Designing an antibody Fv against a Listeria protein

The target is the two component regulator three Y domain-containing protein from Listeria.

Target sequence: MKKRTKKKVEKLTELIQSVEVSLKGDFLQTKCQLSIRESKSNYSFAYYVYKTGKTEAIAKSTYTDQDTHKVKLTEGGEYRVKVFVMQNDNQEVKTRTSLPIRKTQIVDI

Starting Fv, numbered sequentially along each chain: VH: QVQLVQSGAEVKKPGSSVKVSCKASGGNFSSAFIHWVRQAPGQGLEWIGRIITNNGTTNYNQKFKGRATITADKSTSTAYMELSSLRSEDTAVYYCAREEFMPDEYVEYWGQGTLVTVSS VL: QIQLTQSPSSLSASVGDRVTITCSASSSIRYVYWYQQKPGKAPKAWIYYTSNLQSGVPSRFSGSGSGTDYTLTISSLQPEDFATYYCQQFYTVPPTFGGGTKVEIK

The two are predicted to dock like this:
Amino acid sequence: MKKRTKKKVEKLTELIQSVEVSLKGDFLQTKCQLSIRESKSNYSFAYYVYKTGKTEAIAKSTYTDQDTHKVKLTEGGEYRVKVFVMQNDNQEVKTRTSLPIRKTQIVDI
Amino acid sequence: QVQLVQSGAEVKKPGSSVKVSCKASGGNFSSAFIHWVRQAPGQGLEWIGRIITNNGTTNYNQKFKGRATITADKSTSTAYMELSSLRSEDTAVYYCAREEFMPDEYVEYWGQGTLVTVSS
Amino acid sequence: QIQLTQSPSSLSASVGDRVTITCSASSSIRYVYWYQQKPGKAPKAWIYYTSNLQSGVPSRFSGSGSGTDYTLTISSLQPEDFATYYCQQFYTVPPTFGGGTKVEIK
């Protein structure tokens, strides 16, 4: 009991190896990479997109089996994506936020 | 909004099997957590098991392992629970329940229940 | 597996009374969920993650607790609140429910 509980609490802190974001046109794409020791089938993924300067997420997803996410951005600015990874068995959640990415708006002719 | 509609009441003999359906409308069935819970007359709630529709993973209460089978069909947005080797103590209302998770919000929908009566 | 003990198993109260229902877990858990059930009806999700009210649940309901001890409180009981209330944990498999607390008119 104690050893199992202690191992649970000590947590291998690298469940989420990386959260990588990129732009393709107006679409912000996110890839969540789990530690190679983890099976993706045990987890669900949710994505909240934040724009610098706003308190609330501009886009929110439910949990799904997708370790990727795509959303169309309508404004220029700086964005980051917070990924929530939930273990399906017990609903424990770990999070990690991407580095910021800047979308430039080419407007005016 | 999400609605869960279950199949109708059934009367079964001991030793037989029953398969209860739970059809979902609305929401995203491909990302659903579907639970089955039963309630014997005058008794509390008892969890039978769960299916996670995104990958088909199931978990069962040990009490029902070997007798209960939970499945889902994404194309019809329908979950099923089959209970075999029925006994009189399996007489209960069987409920399906659907969880939808967001990191900062939790929503749960319940079917209307299906009465299964096991008698000789 | 984790057992949940609800107290009291039943109570009688008048409209306007303050009602407190407890849920004690056999070992530490992270959250409880509360359900309201009226006779002949499916349970309704009522409180999630210990203290968050489901949409449409009146603000007279509240939940609190941590570790092994959790409560549901109704600050001023209304006629529509007479029902059976269940707590649930899903910290470990199998998820388990408390035995229920029946709130009756007296």

Every structure and change in binding described here is computed, not measured.

1. The first design combines heavy R50S and M102R. Heavy R50 forms a salt bridge with target D89 and a hydrogen bond to the target N88 backbone, while heavy M102 rests against target K60 and T62. The variant is predicted to be strongly affinity-lowering, so the starting design remains the incumbent. No reliable bound structure emerges. Losing a charge pair and placing arginine near target K60 could both contribute.

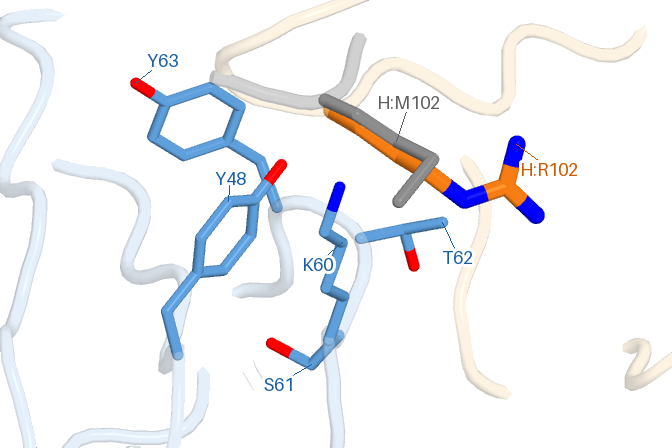
Heavy M102R is shown with the old side chain in gray, the new one in orange, and target residues including K60 and T62 in blue. In every panel, a dashed line is a polar contact in that particular model; the text goes by what most predictions agree on, which may be fewer bonds.

2. Next come heavy N55R and light Y31R. Heavy N55 hydrogen-bonds to the target S41 backbone, and light Y31 has no stable contact. Swapped into the incumbent, the pair boosts predicted binding and is carried forward. Heavy R55 lies against target S41. Light R31 hydrogen-bonds to the backbone of target N90 and Q91 and forms a salt bridge with target E92. Arginine's reach and charge plausibly suit these polar surfaces, though neither substitution is tested alone.

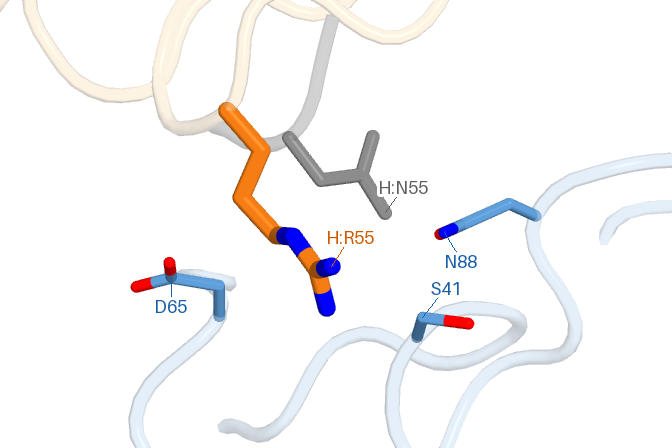
Heavy N55R is shown with target S41, D65 and N88.

3. This design carries heavy S31K, F101S and P103L. Heavy S31 grazes target Y63 and T64. Heavy F101 contacts target Y63, M86 and Q91, and heavy P103 nestles against target A46, Y48, Y63 and F84. In the prediction, the changes seem to hurt badly, and they are dropped. The binding mode is uncertain, but disrupted packing on this largely hydrophobic patch is a reasonable explanation.

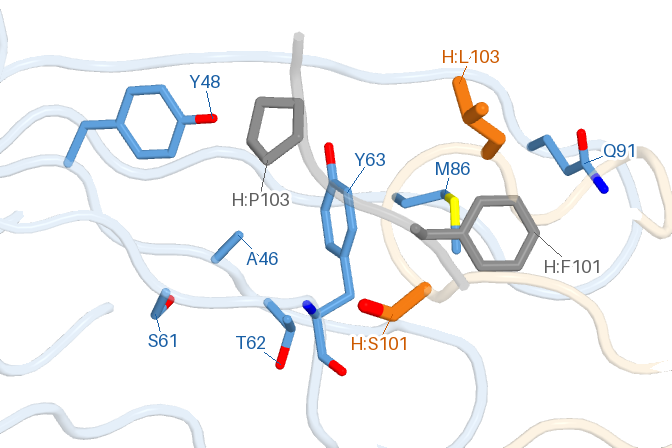
Heavy P103L and F101S are overlaid on the earlier design's pose, beside target A46, Y48, Y63 and M86.

4. Heavy N59Y replaces a hydrogen-bond partner of target D89, and light Y49F alters a residue that brushes target Q91. The substitutions compromise predicted affinity, and the incumbent stays. Heavy Y59 meets target N88, while light F49 makes no lasting contact. Heavy F33 loses target M86 and N88, and heavy R50 loses its salt bridge, suggesting that the larger residue displaces its neighbours.

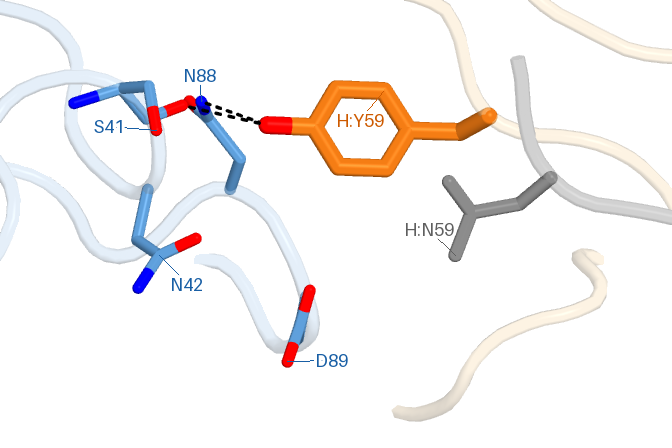
Heavy N59Y is shown near target N88 and D89.

5. Heavy N54K and F101W change residues that touch, respectively, target D65 and the target Y63, M86 and Q91 patch. Carrying both, the binder is expected to bind more weakly than the incumbent, which stays. Heavy K54 touches target D65 and Q66 without a salt bridge, and heavy W101 keeps the old contacts. Hydrogen bonds to target D89 and Q91 disappear elsewhere, perhaps because added bulk shifts the fit.

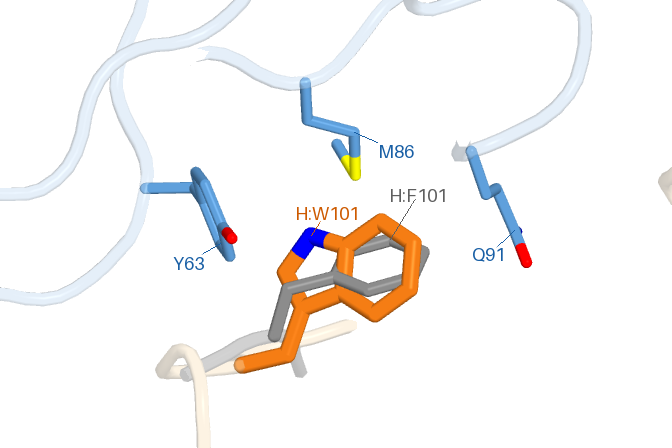
Heavy F101W is shown with target Y63, M86 and Q91.

6. Heavy F33L, I52L and F101I come together. Heavy F33 contacts target M86 and N88, heavy I52 contacts target N88, and heavy F101 covers target Y63, M86 and Q91. The variant is computed to be strongly affinity-lowering and is discarded. It cannot be placed on the target with confidence. All the replacements are hydrophobic, so shape or aromatic character probably matters somewhere in this cluster.

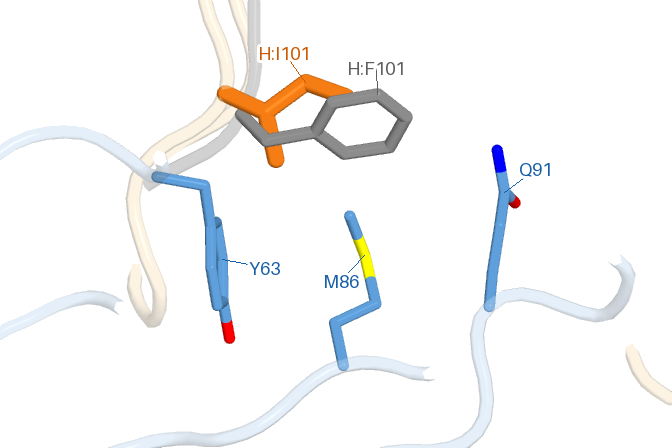
Heavy F101I is shown with target Y63, M86 and Q91.

7. Heavy F101T removes the same ring, and light R31K replaces the arginine that engages target N90, Q91 and E92. Introduced into the incumbent, they leave predicted binding about the same and are not adopted. Heavy T101 retains packing and a backbone-to-backbone hydrogen bond with target Y63, and light K31 holds only target Q91. The preserved backbone bond and a new contact between light Y91 and target N90 may offset the losses.

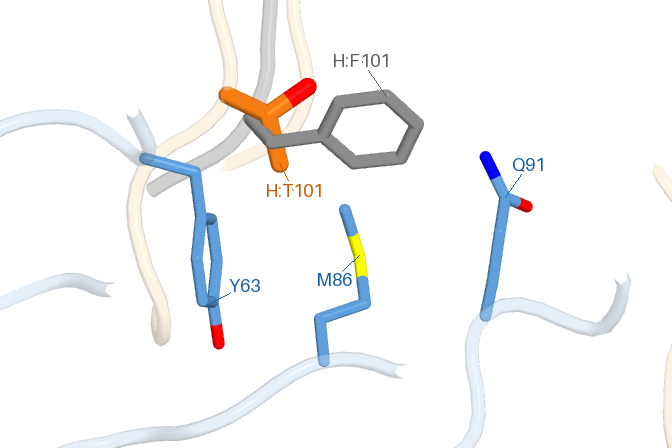
Heavy F101T is shown with target Y63, M86 and Q91.

8. Heavy M102L changes the methionine on target K60 and T62, while light Q54H changes a residue without steady contact. The pair seems to hurt modelled binding greatly, so the incumbent stands. Heavy L102 touches target S61 and T62, and light H54 remains unengaged. Contacts with target S41, D89 and Q91 are lost elsewhere, hinting at a wider shift that cannot be assigned to either substitution.

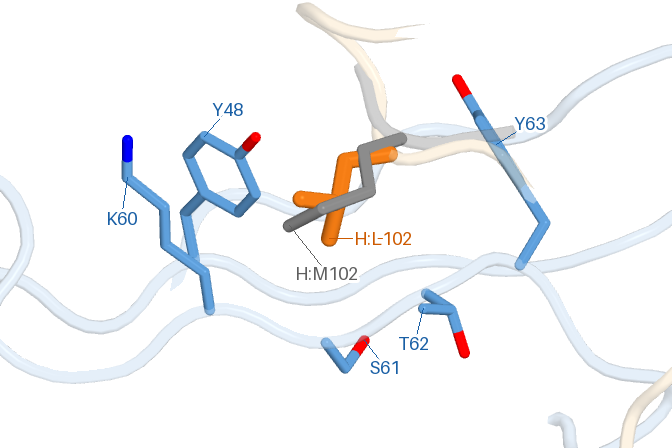
Heavy M102L is shown near target K60, S61 and T62.

9. Heavy N54F and light F90R replace residues lying against target D65 and D89, respectively. The substitutions boost predicted affinity, giving a new incumbent. Heavy F54 spreads across target S44, Y63, T64 and D65, and heavy R55 now hydrogen-bonds to the backbone of target K40 and Y43. Light R90 only skims target D89, N90 and Q91. Broader packing and a positive charge near an aspartate may together outweigh the backbone bonds lost by heavy R50 and light R31.

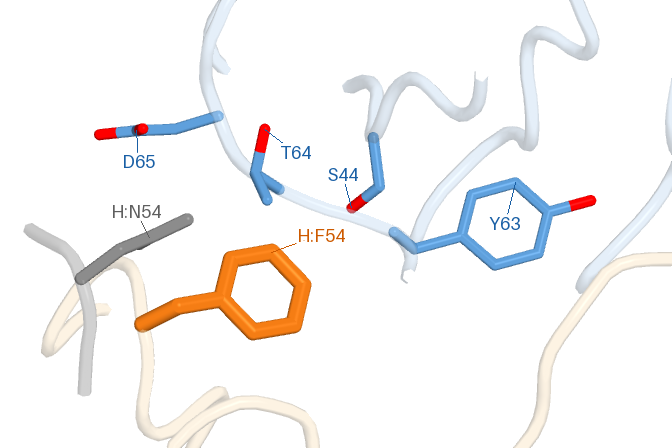
Heavy N54F is shown with target S44, Y63, T64 and D65.

10. This design has heavy T53V, T58I and M102L. Neither threonine steadily touches the target, while heavy M102 now contacts target Y48, K60 and T62. With these substitutions, the modelled interaction is weaker than that of the incumbent, which is retained. Heavy L102 keeps only target T62, and the other new residues make no stable contact. Heavy F33 and N59 lose target N88 and D89, respectively, so the cost may be indirect.

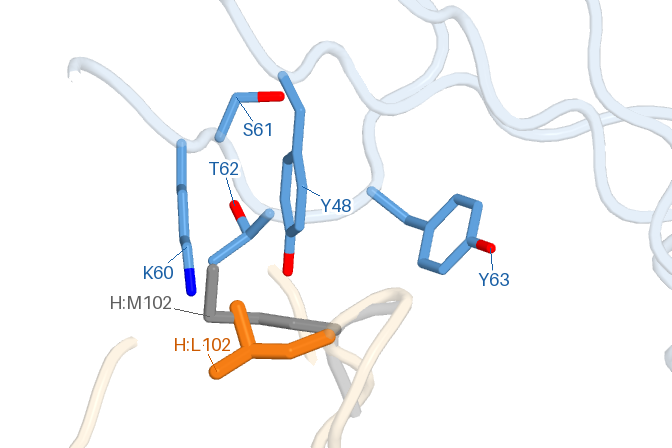
Heavy M102L is shown near target Y48, K60 and T62.

11. Heavy I52L alters a contact with target N88, and heavy R55K replaces the arginine bonded to the target K40 and Y43 backbone. The variant is predicted to lower affinity sharply and is set aside. Heavy L52 only brushes target S44 and N88, and heavy K55 bonds to the target S41 backbone instead. Even conservative substitutions change branching and hydrogen-bond geometry, and either could matter here.

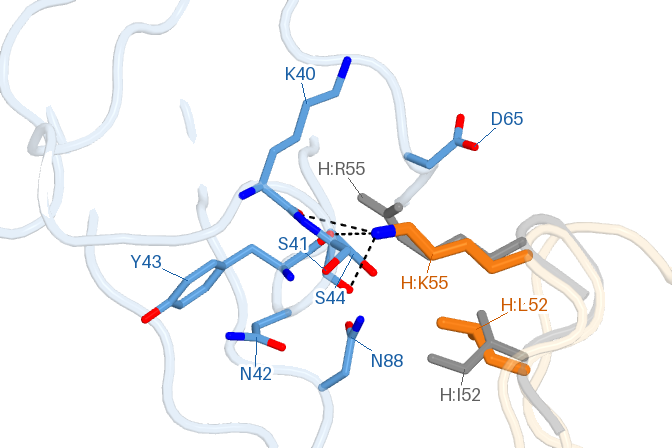
Heavy R55K and I52L are shown near target K40, S41, Y43 and N88.

12. Heavy F33A and E99I join light R31W. Heavy F33 sits against target M86 and N88, heavy E99 hydrogen-bonds to target Q91, and light R31 pairs with target E92. The changes appear to hurt predicted binding severely and are not kept. Heavy A33 loses contact, heavy I99 grazes target Q91, and light W31 leans on target E92. Lost packing and lost polar interactions may share the blame.

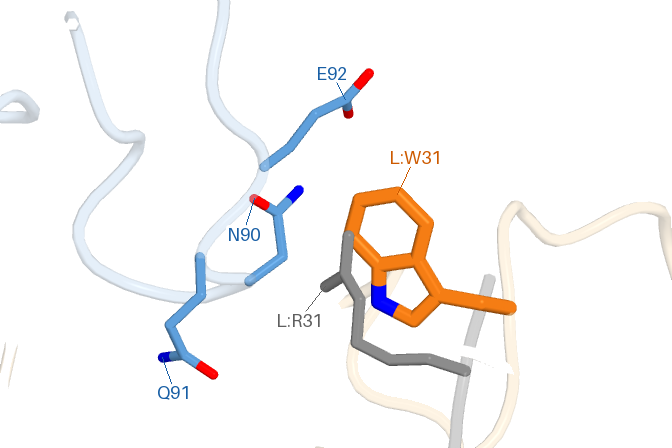
Light R31W is shown with target N90, Q91 and E92.

13. Next are heavy A32S, E99L and M102L. Heavy A32 has no stable contact, heavy E99 bonds to target Q91, and heavy M102 touches target Y48, K60 and T62. The substitutions raise computed affinity, and this design becomes the incumbent. Heavy S32 and L99 make no steady contact, heavy L102 touches only target T62, and light R31 loses its salt bridge. These contacts do not explain the gain. Heavy M102L also appears in the poorer designs 8 and 10, so its companions probably matter.

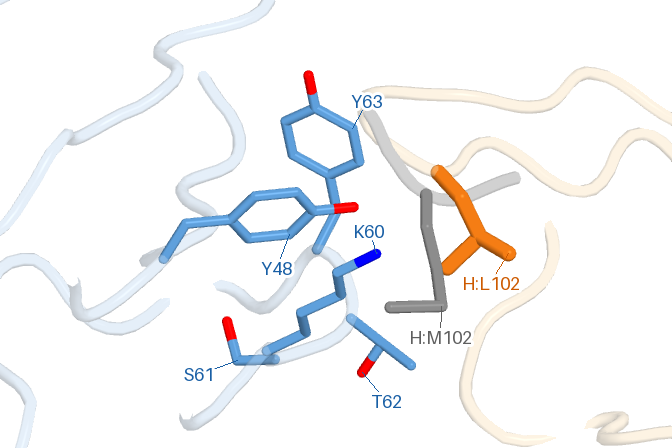
Heavy M102L is shown beside target Y48, K60, T62 and Y63.

14. Heavy S31N changes a residue that now lacks steady contact, and light R30N removes a salt bridge with target E92. Carrying both, the binder roughly matches the incumbent in predicted strength and does not replace it. Heavy N31 skims target T62 and Y63. Light N30 hydrogen-bonds to target E92, which may compensate for the charge pair.

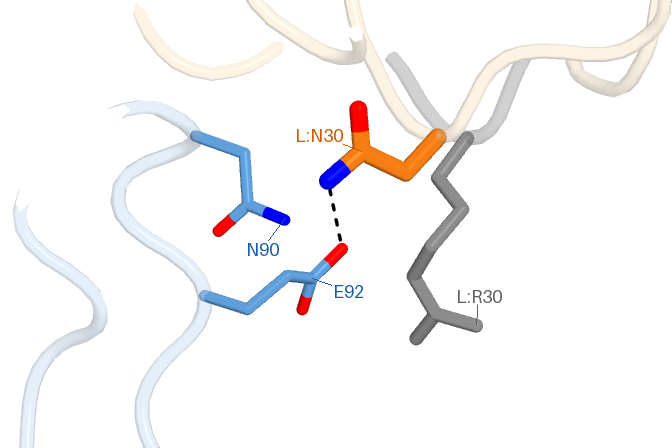
Light R30N is shown with target N90 and E92.

15. This design combines heavy T57I, L99Q and D104E. Of the old residues, only heavy D104 engages the target, through a hydrogen bond to target Y48 and a salt bridge with target K60. The variant is predicted to be strongly affinity-lowering, and the incumbent holds. Heavy I57 grazes target S41, heavy Q99 bonds to target Q91, and heavy E104 moves to target K82 and F84. The longer acid may overshoot its original partners.

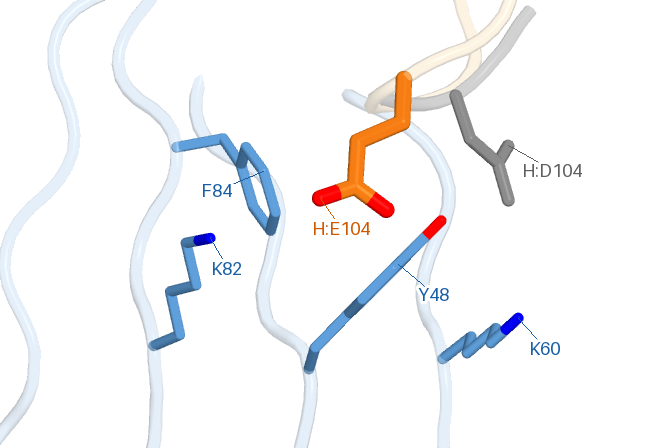
Heavy D104E is shown with target Y48, K60, K82 and F84.

16. Heavy F33A removes the ring on target M86 and N88, while heavy D104E lengthens the partner of target Y48 and K60. Swapped into the incumbent, the pair greatly impairs predicted binding and is dropped. Heavy A33 only brushes target Q91. Heavy E104 lies against target Y48 and F84 and again pairs with target K82. Each substitution recurs in much poorer designs, which casts suspicion on both without isolating either.

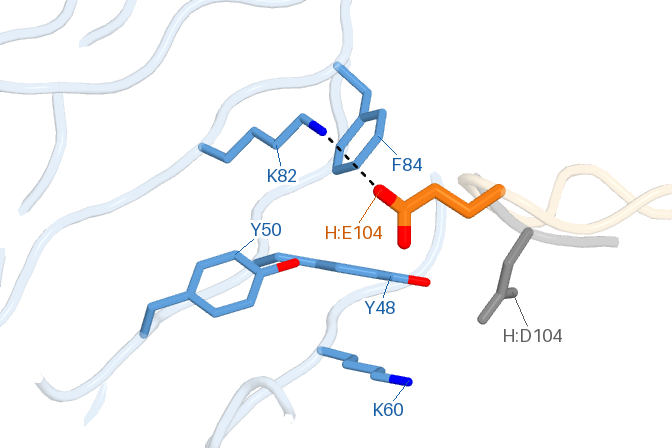
Heavy D104E is shown with target Y48, Y50, K60, K82 and F84.

Design 13 is the overall best, with a confidently modelled interface and far better predicted binding than the start. It carries heavy A32S, N54F, N55R, E99L and M102L, with light Y31R and F90R.

Final sequence: VH: QVQLVQSGAEVKKPGSSVKVSCKASGGNFSSSFIHWVRQAPGQGLEWIGRIITFRGTTNYNQKFKGRATITADKSTSTAYMELSSLRSEDTAVYYCARLEFLPDEYVEYWGQGTLVTVSS VL: QIQLTQSPSSLSASVGDRVTITCSASSSIRRVYWYQQKPGKAPKAWIYYTSNLQSGVPSRFSGSGSGTDYTLTISSLQPEDFATYYCQQRYTVPPTFGGGTKVEIK

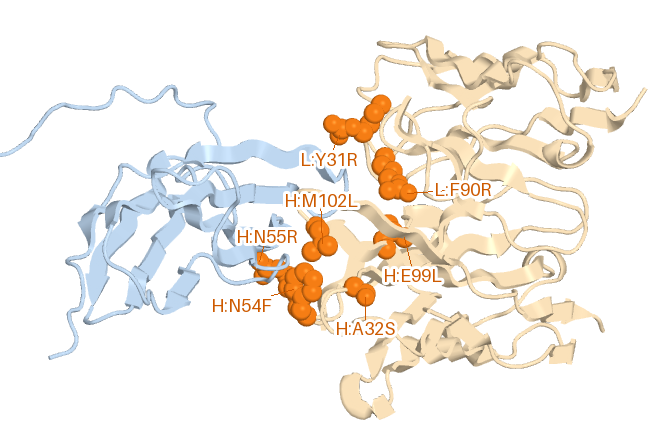
The whole final complex shows the target in pale blue, the binder in pale orange, and side chains that differ from the start as orange spheres.

The predictions favor close hydrophobic packing: heavy P103 against target A46, Y48, Y63 and F84, heavy F33 and I52 around target N88, and an aromatic ring at heavy 54 across target S44 and Y63 to D65. Heavy F101 covers target Y63, M86 and Q91, although threonine is tolerated there in one combination.

Around this packing, they favor polar side chains of suitable reach: aspartate at heavy 104 for target Y48 and K60, arginine at heavy 55 for the target K40 and Y43 backbone, and heavy R50 and N59 for target D89. Light R90 hydrogen-bonds to target Q91, and arginine or asparagine at light 30 serves target E92.

They disfavor designs that shrink heavy F33 or R50, lengthen heavy D104, enlarge heavy N59, or replace heavy I52, R55 or P103. Because every design changes several residues together, these preferences remain inferences from combinations.